The binder covered a long, mostly β-strand surface of a type 1 fimbrial protein from Serratia. In the starting 72-residue minibinder, the first strand paired with a target strand near the N-terminus, while the last ran between the target's C-terminal strand and a stretch earlier in its chain.

Target sequence: MRRFIVLSIIFLSYTLTITEVEGKVFGEGRVHMSGDIIASACAIEAGSAFQSVNLGAIPIKNIEKEGYSSEVEFNIRLTNCELTPSYQRGFQGVRVTFDGVRSDDGMSIVTQGDAQGVGLVIKDALGKDVIPGVAQSEIGLSPGDMVLKYSLHLSKIRHQIKTGTFQANVRFMLEYL

Starting binder: SIDLDIDIKIYEKKVTFEVYEDDEYLATYEIPLKNYLSMSEEDREFLLEAAFQNVVGKKKGYGFISFNKKLQ

Predicted complex (target, then binder):
Amino acid sequence: MRRFIVLSIIFLSYTLTITEVEGKVFGEGRVHMSGDIIASACAIEAGSAFQSVNLGAIPIKNIEKEGYSSEVEFNIRLTNCELTPSYQRGFQGVRVTFDGVRSDDGMSIVTQGDAQGVGLVIKDALGKDVIPGVAQSEIGLSPGDMVLKYSLHLSKIRHQIKTGTFQANVRFMLEYL
Amino acid sequence: SIDLDIDIKIYEKKVTFEVYEDDEYLATYEIPLKNYLSMSEEDREFLLEAAFQNVVGKKKGYGFISFNKKLQ
């Protein structure tokens, strides 16, 4: 017996139009979600909303010697900013909060993978450290499209640093004011 | 209110979140499979919520950034 009642329940959630894709699909699911539309000052460009940033290879020696790596830039692109939506109070600014798994001192985001002894530090456009979980200063909005500019580096957070691959996962939240 | 369907597909090297309203395509968000597999359940749930919230619009926007590096 290889056909289960579970297949029947899941089948009720699917449309008959499972899309054929170029790549092989190893799994899929569908989620139905409902909510209320509330005015937002801007849309986050899809590639900015879910970003994968390749930092390249960074020599361990620079971090051991200086305590930190060189800076790498990244951006969050906002589109269709509307400062005075019809029938609503206008927007003037945005606050960004970055967060993730915090280091012990709360000043960096912990990495995963083979590499150890480093934490990820984010800086705003003014070069100020972004504290994980703390809303940054308000940034003025521009109508149309705009770009929020940031940078990051790795800081030494342990006495010993191990080489290897790593991944740092960062959430962000924008609050329109 | 708005009703959205989010289709989550796992490929060889990526995971996609395709957002629809009544079969009308609205947006696609994607993340490398390696990153998706290594994150916590809470982070995976956050990705789904972020995909939804960015379409319905609120006084807040949400996003997720994965940084990959080789330390050598």

All structures and binding outcomes here were computed, not measured. Each variant was built on and compared with the best design so far, called the reference.

## Variant 1: K69→F

K69, in the binder's last strand, lay against target L55, G56 and F166. The K69→F variant was predicted to perform far better than the reference, and replaced it. The phenylalanine kept the backbone hydrogen bond to F166 and reached target I58, T111 and L154. This largely nonpolar pocket probably suited an aromatic ring better than a charged amine.

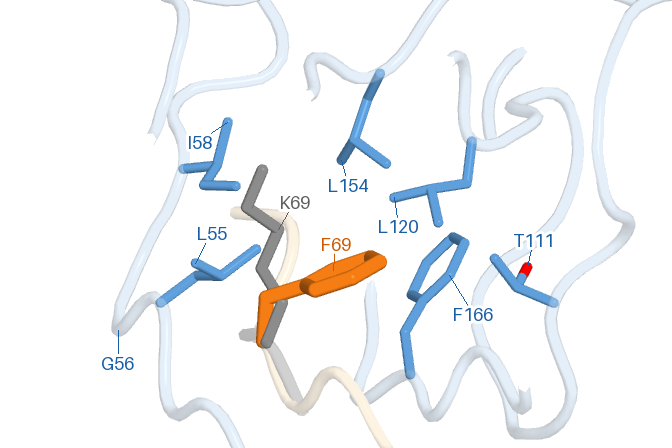
K69→F near target L55, I58, L154 and F166, with the old side chain gray, the new one orange and target residues blue. Dashes in these pictures mark polar contacts in a single prediction; the description keeps to bonds found in a majority of the models.

## Variant 2: G63→W

Binder G63, in the same strand, made a backbone hydrogen bond with target F172. Under G63→W, the modelled interface became far weaker. The tryptophan reached target F74, I76, F98 and Y150, but its backbone now paired with V170. Accommodating the ring apparently displaced the strand, a cost the extra contacts did not repay.

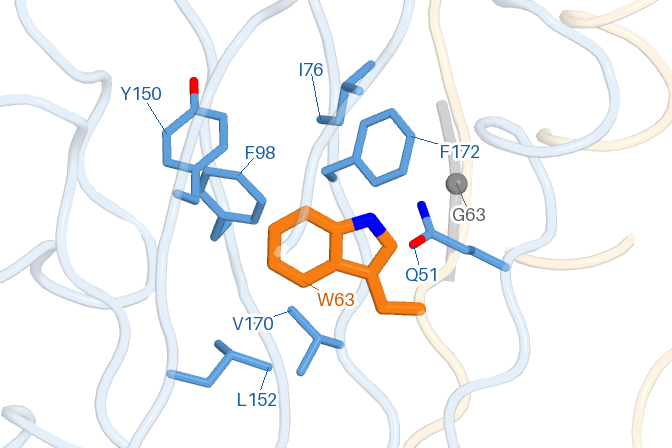
G63→W near target I76, F98, V170 and F172, with the old binder laid onto the new pose.

## Variant 3: N35→Q

N35, in the binder's first helix, hydrogen-bonded to target S52 and Q167. N35→Q seemed to diminish predicted affinity. The longer glutamine kept the bond to S52 but lost Q167, and a distant backbone bond to target I38 also disappeared. Which loss mattered was unclear.

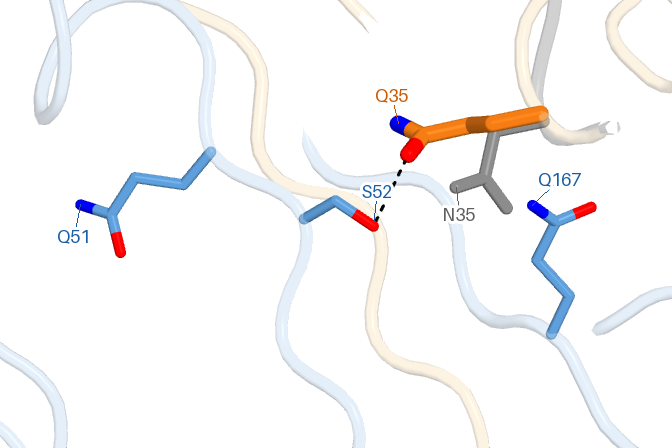
N35→Q beside target Q51, S52 and Q167.

## Variant 4: T28→I and I65→W

Binder T28, in the third strand, grazed target A46, while I65, in the last, nestled against target Q51, F74 and F172. Together, T28→I and I65→W severely impaired predicted binding. I28 made no lasting contact, and W65 spread toward target S48, V53 and N75. Crowding by the tryptophan was plausible, although the pair did not isolate it.

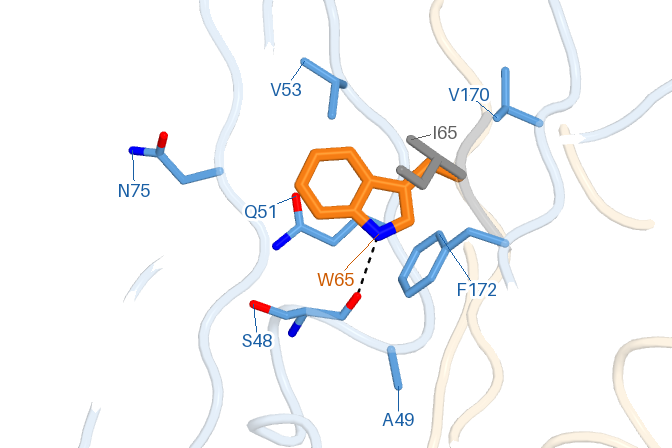
I65→W among target S48, Q51, V53, N75 and F172.

## Variant 5: I6→W

I6, in the binder's first strand, paired through its backbone with target V31. I6→W was flagged as probably far looser than the reference in the model. The tryptophan kept that pairing and leaned on target V31 and M33, but neighbouring binder residues lost contact with target R30 and E28. Its bulk may have disturbed how the strand sat.

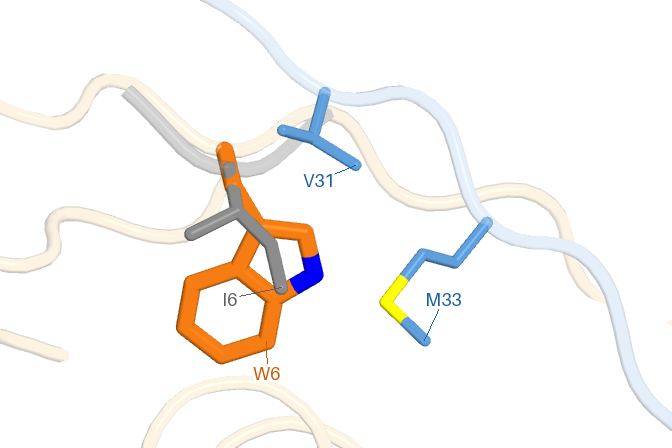
I6→W beside target V31 and M33.

## Variant 6: I65→L

Binder I65 touched target Q51, F74 and F172, and its backbone bonded to V170. The I65→L variant was predicted to perform worse against the target than the reference. Leucine kept these contacts and added packing against target F98 and V170. Since the two side chains are equal in size, shape probably mattered: isoleucine branches at the β-carbon, which tends to favor strands.

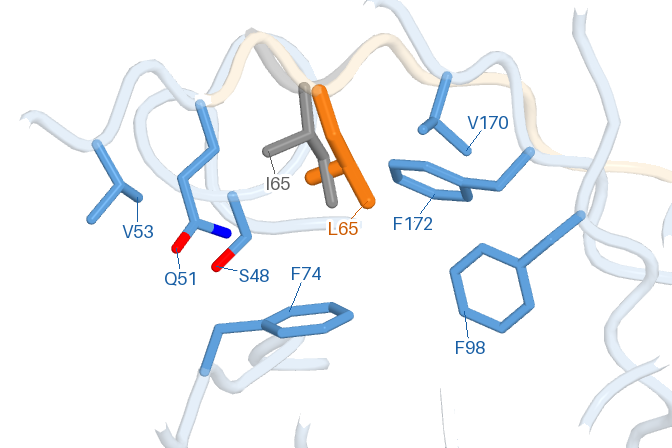
I65→L among target Q51, F74, F98, V170 and F172.

## Variant 7: I65→H

This mutation placed a polar ring at binder position 65, beside target Q51, F74 and F172. Under I65→H, the computed interface became much weaker. Histidine kept those neighbours and hydrogen-bonded to the backbone of target S48. That bond probably could not offset burying polar atoms among aromatic residues. Like tryptophan and leucine, histidine also lacks β-branching.

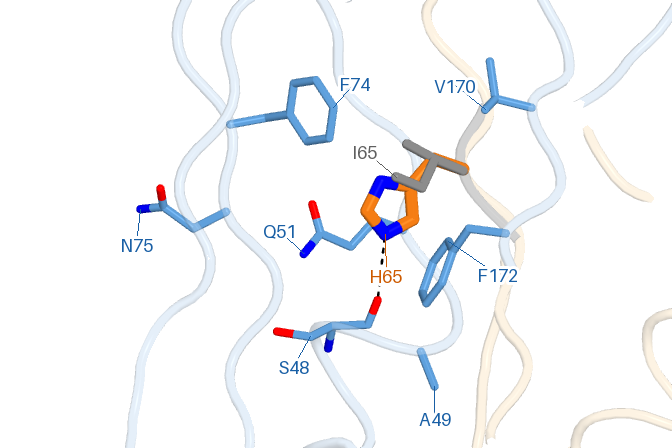
I65→H near target S48, Q51, F74 and F172.

## Variant 8: F17→M and F67→N

Binder F17, in the second strand, touched target F50, and F67, in the last, filled a pocket of target V53, F74, L120, L152 and V170. F17→M with F67→N seemed to diminish predicted affinity sharply. M17 still reached F50, whereas N67 touched only L120 and A168. A small polar residue in a greasy pocket was the likelier cause, though neither mutation was tried alone.

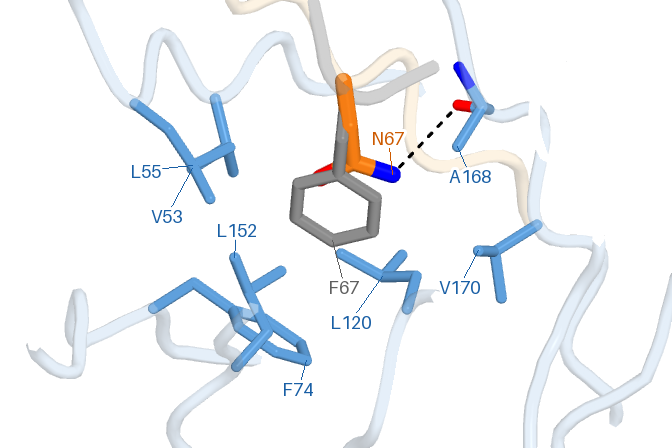
F67→N among target V53, F74, L120, L152, A168 and V170.

## Variant 9: K58→E

K58, in the loop before the binder's last strand, made a hydrogen bond to target S40 involving the backbone. The charge reversal K58→E impaired predicted binding. Glutamate kept that bond, and the local contacts did not explain the decline.

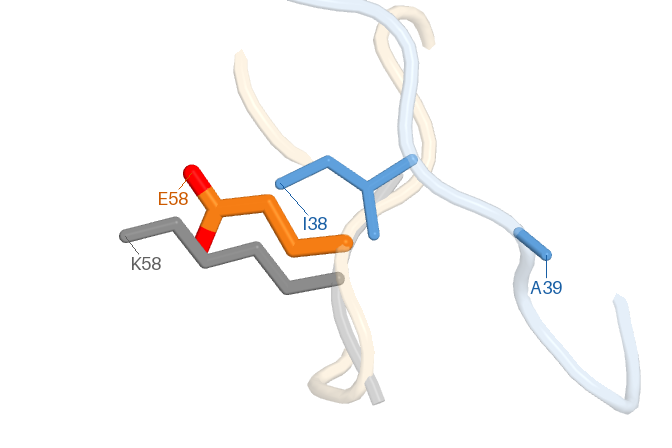
K58→E near target I38 and A39.

## Variant 10: D5→Q and N35→L

Binder D5, in the first strand, touched target R30 and hydrogen-bonded to H32, while N35 bonded to target S52 and Q167. D5→Q with N35→L was flagged as probably indistinguishable from the reference in predicted binding, and was not kept. Q5 rested against R30 and H32, and L35 only brushed its neighbours. Either the lost hydrogen bonds were dispensable, which would leave the N35→Q result unexplained, or the mutations offset each other.

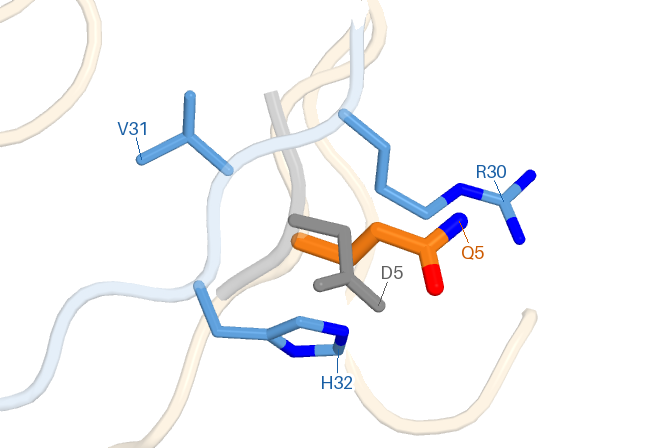
D5→Q beside target R30, V31 and H32.

## Variant 11: T28→I and I31→V

In the binder's third strand, T28 grazed target A46 and I31 had no lasting target contact. The variant with T28→I and I31→V was predicted to perform better than the reference, and both mutations were carried forward. I28 remained at the fringe, while V31 settled against target F50. The smaller valine may have let this strand sit closer, but the credit could not be divided.

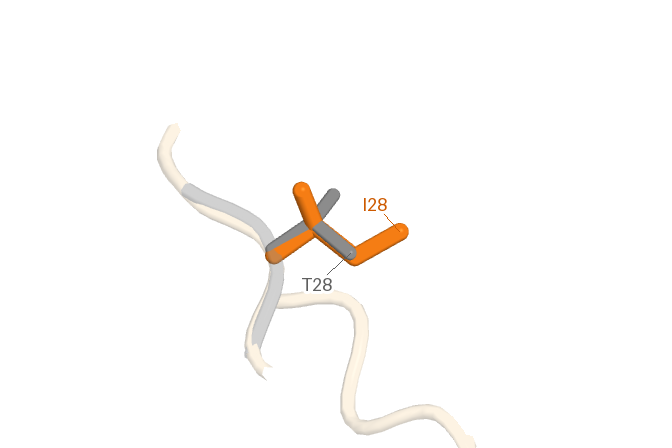
T28→I, with no target residue close enough to be drawn.

## Variant 12: V56→I and F67→M

V56, in the binder's second helix, made a backbone bond with target I38, and F67 occupied its nonpolar pocket. Under V56→I and F67→M, the modelled interface became weaker. I56 lost the bond, and M67 kept target L120 and L152 but no longer reached V53, F74 or V170. Methionine, like asparagine, may have underfilled the pocket, though either mutation could have contributed.

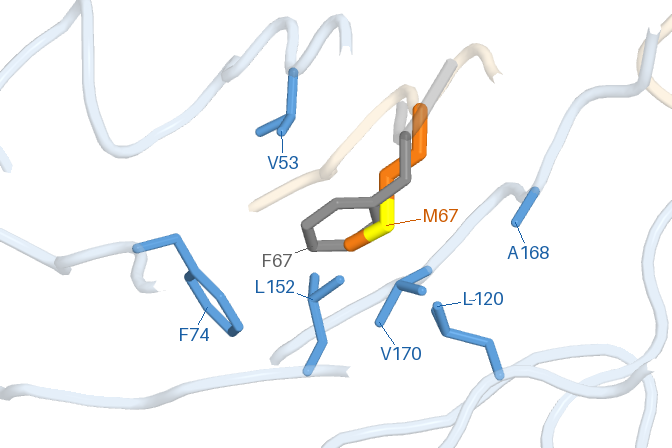
F67→M among target V53, F74, L120, L152 and V170.

## Variant 13: F46→Y and G61→D

Binder F46, in the second helix, lay against target R171, and G61, in the last strand, paired with target L174. F46→Y with G61→D seemed to lower predicted affinity. Y46 added a hydrogen bond to the backbone of target F172, while D61 met target I44 and bonded to Y176. Fitting a charged side chain where glycine had none may have cost more than these bonds returned.

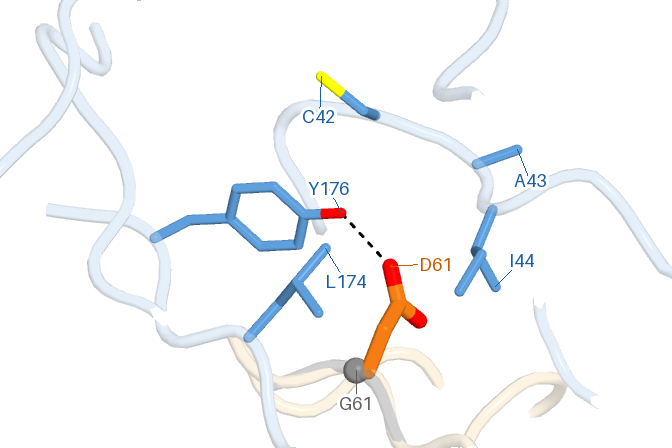
G61→D near target I44, L174 and Y176.

## Variant 14: I8→H and F46→Y

Binder I8, in the first strand, paired with target G29, and F46 rested on target R171. I8→H with F46→Y did not move predicted binding, so the reference stayed. H8 kept the pairing and leaned on G29, and Y46 again bonded to target F172. Unless the two cancelled, tyrosine was tolerated, pointing to G61→D as the burden in the previous variant.

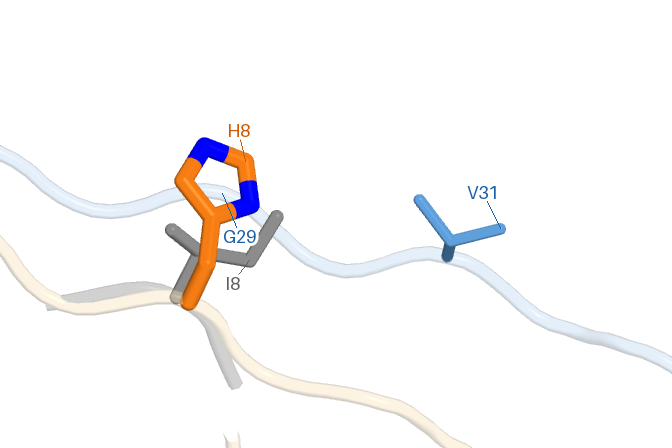
I8→H beside target G29 and V31.

## Variant 15: S38→G and S66→A

S38, in the binder's first helix, brushed target Q112 and Q167, while S66, in the last strand, touched Q167 and hydrogen-bonded to target N169. S38→G with S66→A was flagged as probably looser than the reference in the model. A66 kept its backbone pairing but lost both those contacts, and G38 stayed marginal. The missing hydroxyl at 66 could have been responsible, as could glycine's tendency to destabilize helices.

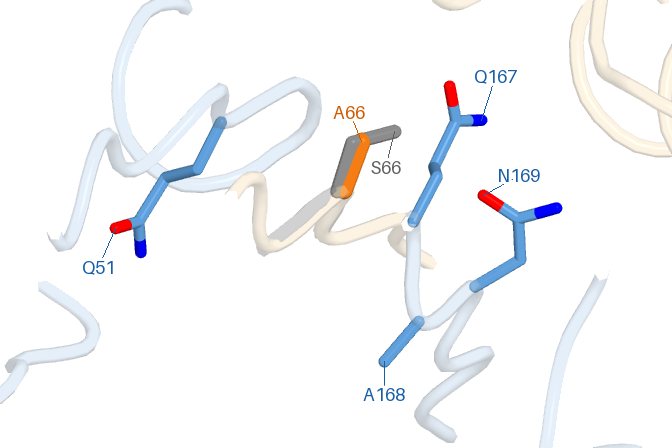
S66→A near target Q51, Q167 and N169.

## Variant 16: A27→K and F64→L

Binder A27, in the third strand, had no lasting target contact. F64, in the last strand, paired with target A49 and Q51 and lay against N169 and R171. The variant with A27→K and F64→L was predicted to perform better than the reference, and replaced it. K27 stayed clear of the target, and L64 kept everything but R171. The contacts offered no clear explanation, and neither mutation was isolated.

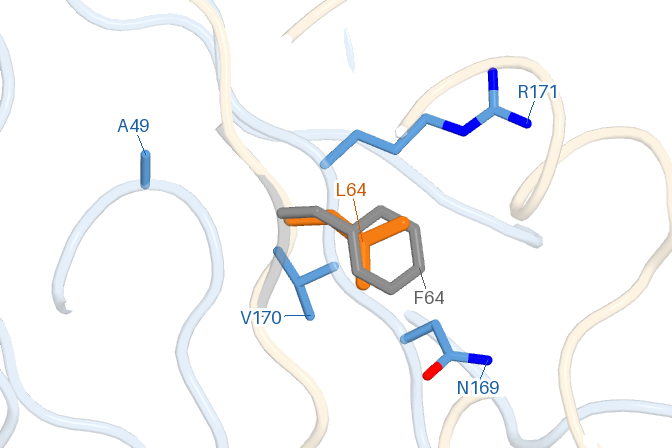
F64→L near target A49, N169, V170 and R171.

## What the predictions favored

The best design overall was variant 16, carrying A27→K, T28→I, I31→V, F64→L and K69→F. It was predicted to bind far better than the start, with a confidently modelled interface.

Final binder: SIDLDIDIKIYEKKVTFEVYEDDEYLKIYEVPLKNYLSMSEEDREFLLEAAFQNVVGKKKGYGLISFNFKLQ

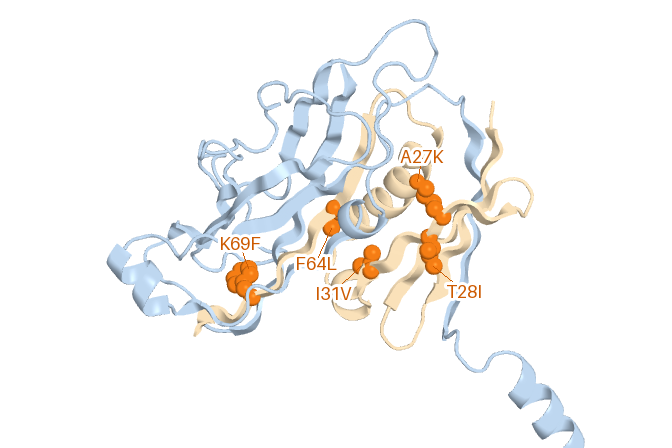
The final complex, with the target pale blue, the binder pale orange and side chains that differ from the start as orange spheres.

Backbone pairing along the binder's first and last strands carried the modelled interface, and the last strand's alternating positions had distinct needs. The predictions favored phenylalanine at 69, against target L55, I58 and F166, and isoleucine at 65, against F74 and F172. They favored keeping glycine at 63 and, on evidence from paired mutations, glycine at 61, serine at 66 and phenylalanine at 67, beside target L120 and L152. Nonpolar binder residues around target F50, including V31, completed the contact surface.

The predictions disfavored tryptophan at binder positions 6 and 63, glutamine at 35, glutamate at 58, every replacement tried at 65, and lysine in the nonpolar pocket at 69. Added contacts often accompanied weaker predicted binding, so the choices to favor were side chains that matched each pocket's shape and polarity while leaving the strand pairing intact.